Editing a minibinder against a tail protein

The target was a tail protein, or possibly one domain of it. Its site comprised a helix bearing alanines and lysines, and the loop that follows.

Target sequence: MHYEMALKCKAAVAKFAAENGLRVAGDNVDFIPPRGGETYLKASYVEADSRSVDLSRKCRVYLAMVQIDVIFKPGIGTDRARLIAQNVAKYFPEGKILGDDKINLYVSEWAEVHGVQKAQTGWFFPVRFTVRCEQMEASGYALT

Starting minibinder, 89 residues: SSGLSPEERRRIERLSEVPKEAARKARSPREFLRYLRENYPEEGAEFLRRAGFMSERDVGGLDDAIENPPRSLIEFLNELIEDAKREAQ

A model of the two together, with the target as the first chain:
Amino acid sequence: MHYEMALKCKAAVAKFAAENGLRVAGDNVDFIPPRGGETYLKASYVEADSRSVDLSRKCRVYLAMVQIDVIFKPGIGTDRARLIAQNVAKYFPEGKILGDDKINLYVSEWAEVHGVQKAQTGWFFPVRFTVRCEQMEASGYALT
Amino acid sequence: SSGLSPEERRRIERLSEVPKEAARKARSPREFLRYLRENYPEEGAEFLRRAGFMSERDVGGLDDAIENPPRSLIEFLNELIEDAKREAQ
């Protein structure tokens, strides 16, 4: 389940980036940071430990944290990077559907923009939210 | 600083329009990628690089993506195609 959840989250981040003209530092090993200090995104998917609700009733819950780093160079567009981070958070409001007919996946806790962090690759604003996938069969007792 | 040359601005504008055009024309991710290869091979490859679905060193361009599209790219392109269908209604 987490593999499919991560695919949906990656697709959503790529869609936001495409709509906003932003580069994404995905899973590519050859990513080269943009020249000229262009702000870009990096997404991380972190599985939460164990399913919180699996009471043998075909109701299974999967939780994960998604972190989207808005990476920028200091001195050129700190305010713009903060605005981009806010727009990322707005794109992932609580209740946003990320799934389809096969996977009931949605944003379960609102996205928060956290304070700027400093790293060797650049400064970034982390944006974090939680996604939840619920696997329920129609009857809940189909194994009888 | 924020100064883009006029050529860079036009290139960025094409990069935003090309995938929209492909999404309107295509019925599947494979058709989307073939449309890019046939009509906008350089812009199409750059679009995938910027979205994180192609390596900066990928010399095969759109051909590798057409033959062996990763599932995450398939999901992404399906969303673009579905959005284009909704906008046409």

All structures and effects on binding here were computed, not measured. Each round edited the template, meaning the best binder so far, and was judged against it.

Following D83K, the complex was predicted to be less stable. In the binder's fifth helix, D83 had formed a salt bridge with target K15, though it also lay near target E19. The variant could not be placed with confidence. Lysine might have suited E19, but facing K15 with a like charge probably cost more.

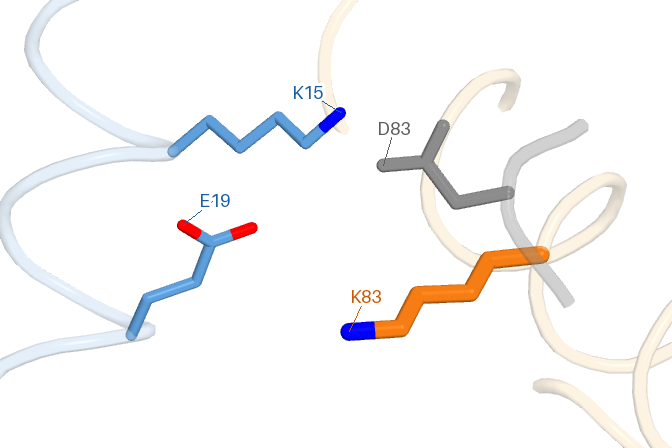
D83K near target K15 and E19, with the old side chain gray, the new one orange and target residues blue. In every panel, a dashed line is a polar contact in that particular model; the description keeps to bonds found in a majority of the models.

The E75V/F76D variant was expected to bind more weakly than the template. On the same binder helix, E75 had made a salt bridge with target K8, while F76 covered target A11, A14 and K15. No reliable arrangement emerged. A charge pair and a nonpolar contact were removed together, so either could have been responsible.

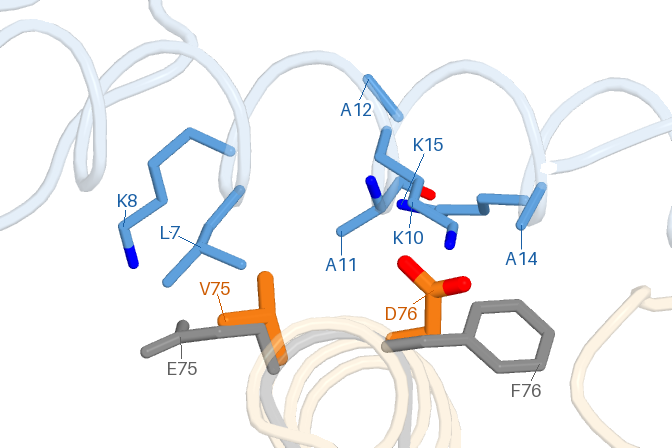
E75V/F76D laid onto the template's pose, with target K8, A11, A14 and K15.

Next came F76E, which hurt predicted binding. Its docking was uncertain too, and here the binder's phenylalanine was the only change. Glutamate might seem a good partner for target K15, but the neighboring alanines offer only methyl groups, which cannot compensate a charge for losing water. This patch apparently needed a nonpolar cover.

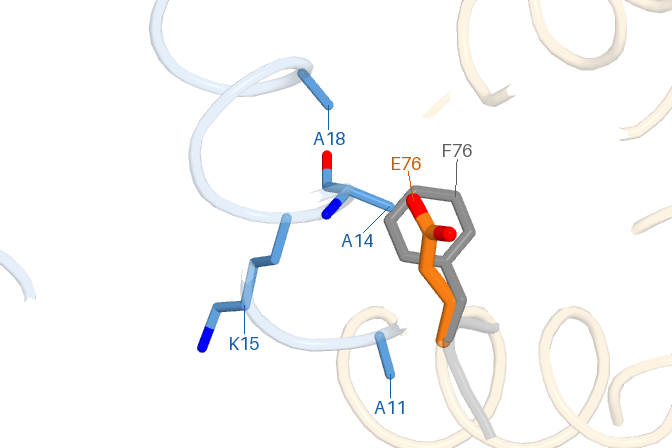
F76E laid onto the template's pose, with target A11, A14, K15 and A18.

R50W/R57K, built from the template, was modelled as the weaker binder. R50, in the binder's third helix, had hydrogen-bonded to the target backbone at G21 and V24, lain against target R23 despite their like charges, and paired with target E38. Binder R57, in a loop, had paired with target D30. The variant's position was unresolved. Lysine kept the charge at 57, but tryptophan could not replace the salt bridge at 50.

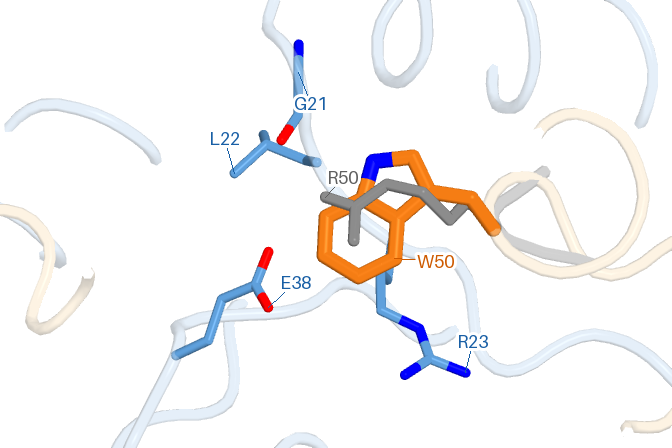
R50W laid onto the template's pose, with target G21, L22, R23 and E38.

R50N/R57H was a predicted loss for binding, again without a dependable model of the complex. Asparagine and histidine can form hydrogen bonds, but both are shorter than arginine and usually uncharged. The binder presumably lost its links to target E38 and D30.

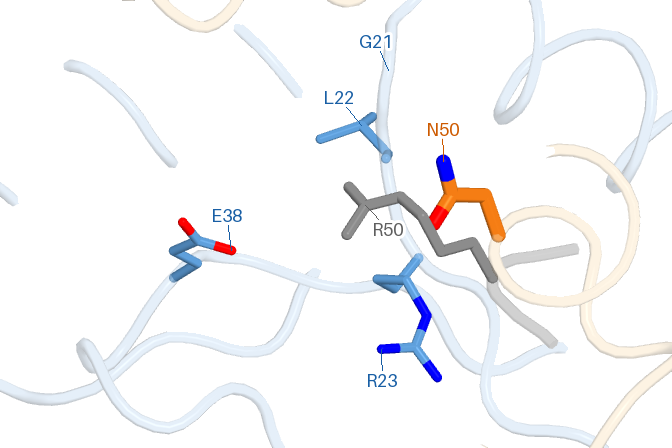
R50N beside target G21, L22, R23 and E38.

When R57S/E75K was evaluated, it was computed to bind more weakly than the template. No trustworthy placement was found. Serine removed the binder's charge opposite target D30, and lysine put a positive charge opposite target K8. Either could explain the result.

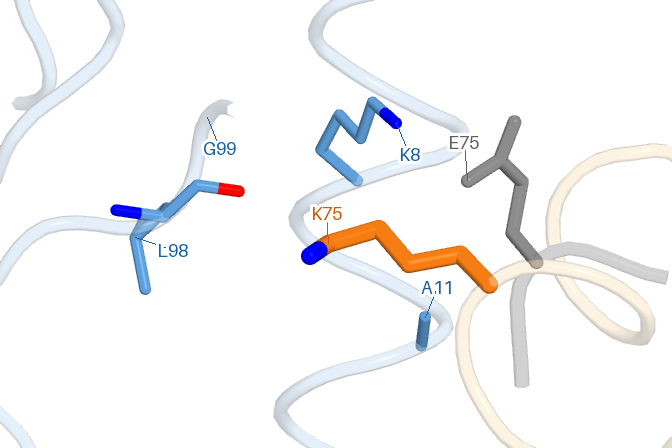
E75K with target K8, A11, L98 and G99.

Following S55A/E75D, the modelled complex was less stable, and its geometry was uncertain. Binder loop residue S55 had only grazed target D30. Aspartate kept the charge at binder position 75 but was one carbon shorter, perhaps too short to pair well with target K8. Losing the serine hydroxyl could also have mattered.

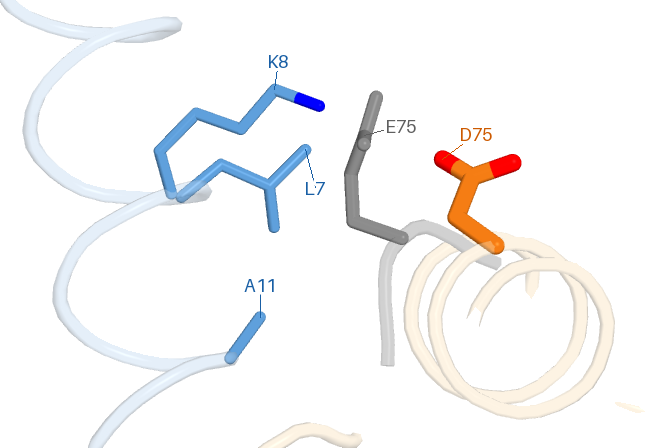
E75D with target L7, K8 and A11.

The R50S/A51V variant was predicted to show weaker binding. A51, in the binder's third helix, had made only faint contact with target A14 and V24. With no convincing docking to inspect, valine could not be judged separately, since serine had also removed the arginine that reached target E38.

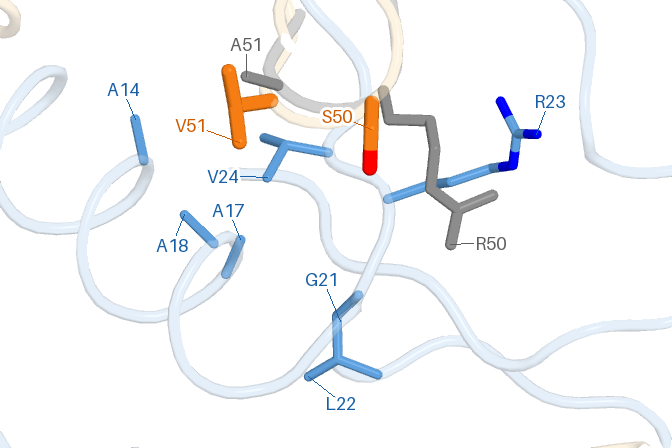
R50S/A51V with target A14, A17, A18, G21, R23 and V24.

Then came R71M/L80F, which hurt binding in the prediction. In the binder's fifth helix, R71 had rested on target Y3 and L7, while L80 just brushed target K15. The variant found no well-defined position. The larger ring may have crowded its surroundings, but the old contacts did not explain the loss.

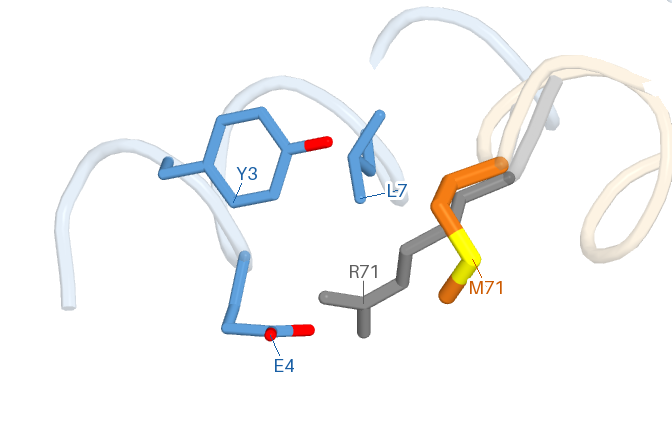
R71M beside target Y3, E4 and L7.

A51L, built from the template, was predicted to be by far the stronger binder. Where the binder's alanine had hardly reached the target, leucine settled against target A17 and A18. Small alanines leave room for a partner's larger nonpolar side chain, and leucine probably filled that space. As a lone edit it earned the credit, and this variant became the template.

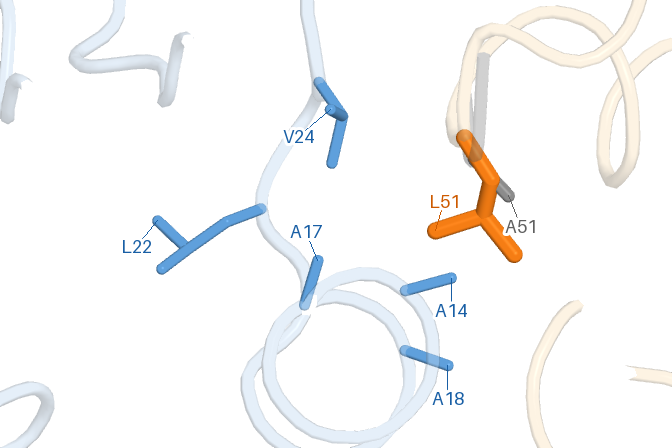
A51L with target A14, A17, A18, L22 and V24.

S2G/L51M was a computed loss for binding. Binder position 2, near the chain's start, had no lasting target contact before or after. Methionine lay on target A17 and A18 just as leucine had, so the contacts did not account for the difference. Its greater flexibility may have cost something, although the glycine could not be excluded.

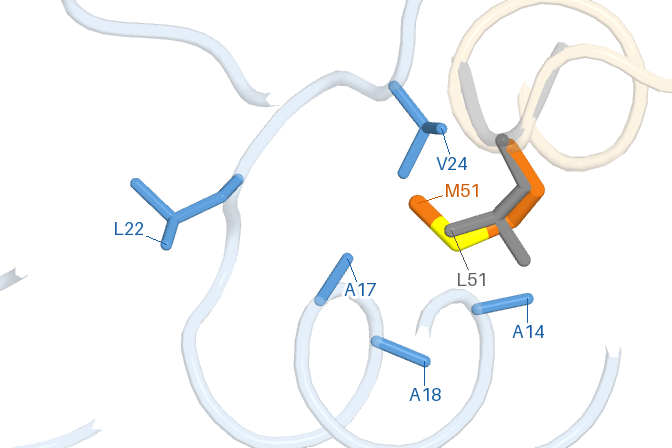
L51M with target A14, A17, A18, L22 and V24.

On evaluation, G3D/E79L was predicted to bind far more strongly than the template. Binder position 3 stayed clear of the target. In the binder's fifth helix, E79 had only skimmed target A11 and K15, whereas leucine packed against both. A lysine's hydrocarbon stem can serve as nonpolar surface, which made L79 the likelier cause, though it was not tested alone. Both edits were carried forward.

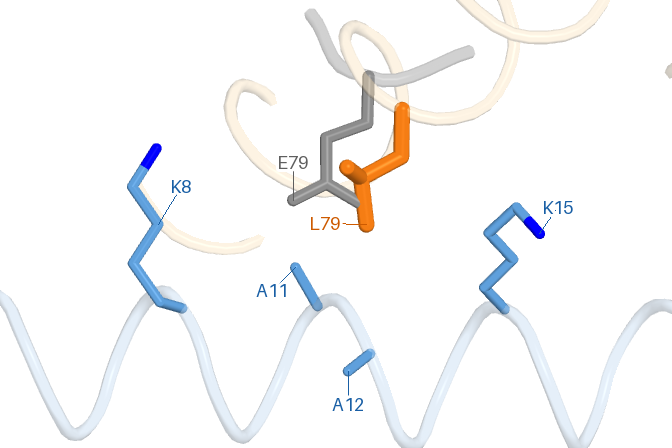
E79L with target K8, A11, A12 and K15.

Following I12V, the predicted complex was about equally stable. Neither side chain at this position in the binder's first helix touched the target consistently, so removing one carbon presumably altered little. The template kept its isoleucine.

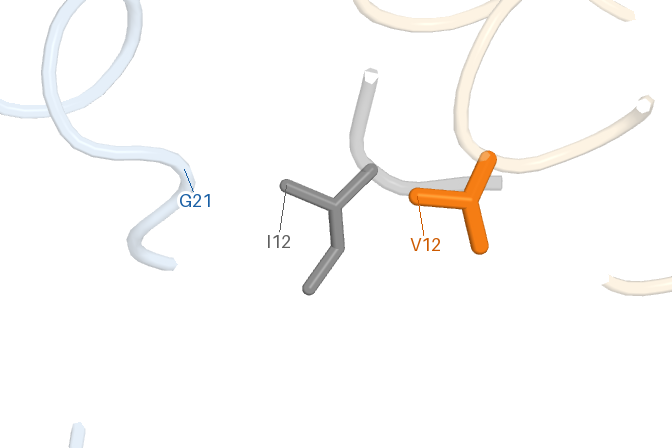
I12V shown with target G21.

The S72T/F76H variant was expected to bind far more weakly. In this template, binder S72 lightly touched target L7 and A11, and binder F76 spanned target A11, A14, K15 and A18. The variant could not be docked reliably. Histidine kept a ring, but a smaller, more polar one, echoing the trouble with F76E. Threonine, which is less suited to helices, may have contributed.

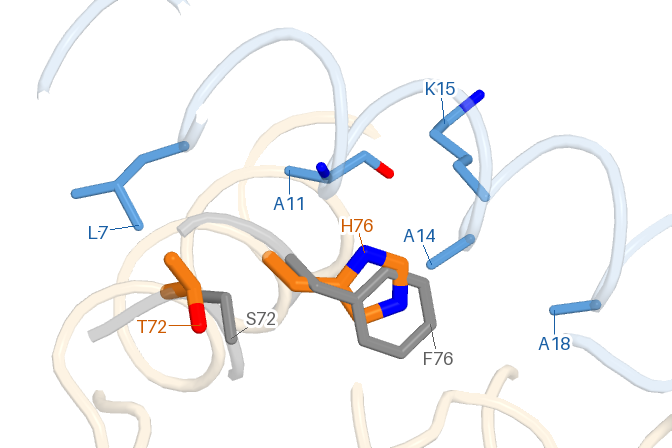
S72T/F76H laid onto the template's pose, with target L7, A11, A14, K15 and A18.

Next was S72F/E75F, which greatly hurt predicted binding. Both new binder rings did reach the target: F72 lay on its K10 and A11, and F75 on its E4, L7 and K8. However, the salt bridge to K8 was gone. That loss, or crowding by the rings, may have outweighed the added packing.

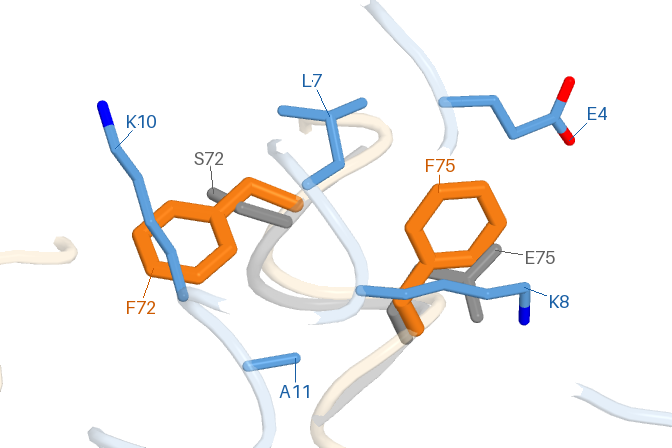
S72F/E75F with target E4, L7, K8, K10 and A11.

S16Q/R71P, built from the template, was computed to be the stronger binder. Binder S16, in the first helix, had made no steady contact, but glutamine reached the backbone of target E19 with a hydrogen bond. Binder P71 kept contact with target L7, giving up the arginine's packing on target Y3 and its salt bridge to target E4. Proline can steady the start of a helix, so either edit might have helped. Both were kept.

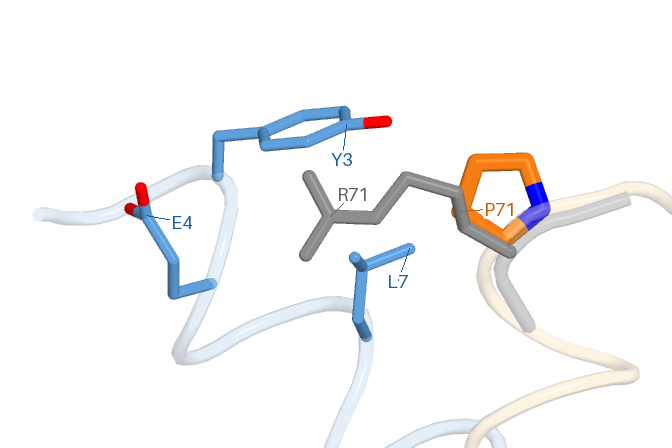
R71P beside target Y3, E4 and L7.

The best design overall carried G3D/S16Q/A51L/R71P/E79L. It had a confidently modelled interface and was predicted to bind far better than the starting design.

Final sequence: SSDLSPEERRRIERLQEVPKEAARKARSPREFLRYLRENYPEEGAEFLRRLGFMSERDVGGLDDAIENPPPSLIEFLNLLIEDAKREAQ

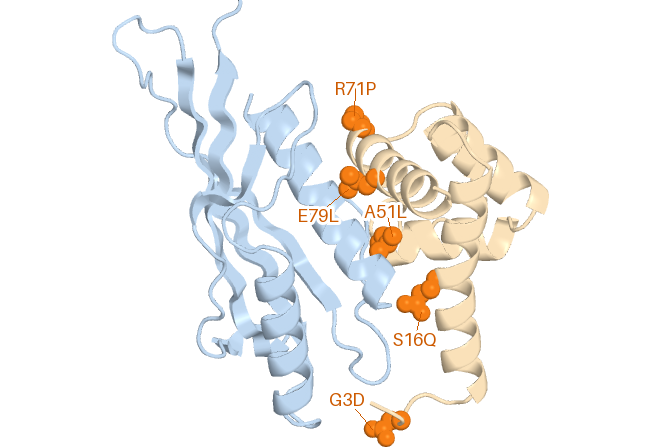
The whole final complex, with the target pale blue, the binder pale orange and side chains differing from the start as orange spheres.

For this target, the predictions favored nonpolar cover over the alanine-rich helix face. Binder F76 lay across target A11, A14, K15 and A18, binder L51 met target A17 and A18, and binder L79 met target A11 and K15. Binder F47 and F53 added packing on target A18 and A14, respectively, but were never varied.

Around that patch, the predictions favored complementary charges: binder D83 with target K15, binder E75 with target K8, and binder R50 and R57 with target E38 and D30. Of these, only D83 was tested alone. Binder E56 also paired with target R23, though it went untested. At the edges, the favored design had glutamine at binder position 16 and proline at 71.

The predictions argued against a charged or polar side chain at binder position 76 and a positive charge at 83. Less directly, they discouraged replacing either arginine, shortening or removing the acid at 75, and placing bulky rings at both 72 and 75. The large predicted gains came when leucine filled lightly touching positions and the existing salt bridges were preserved.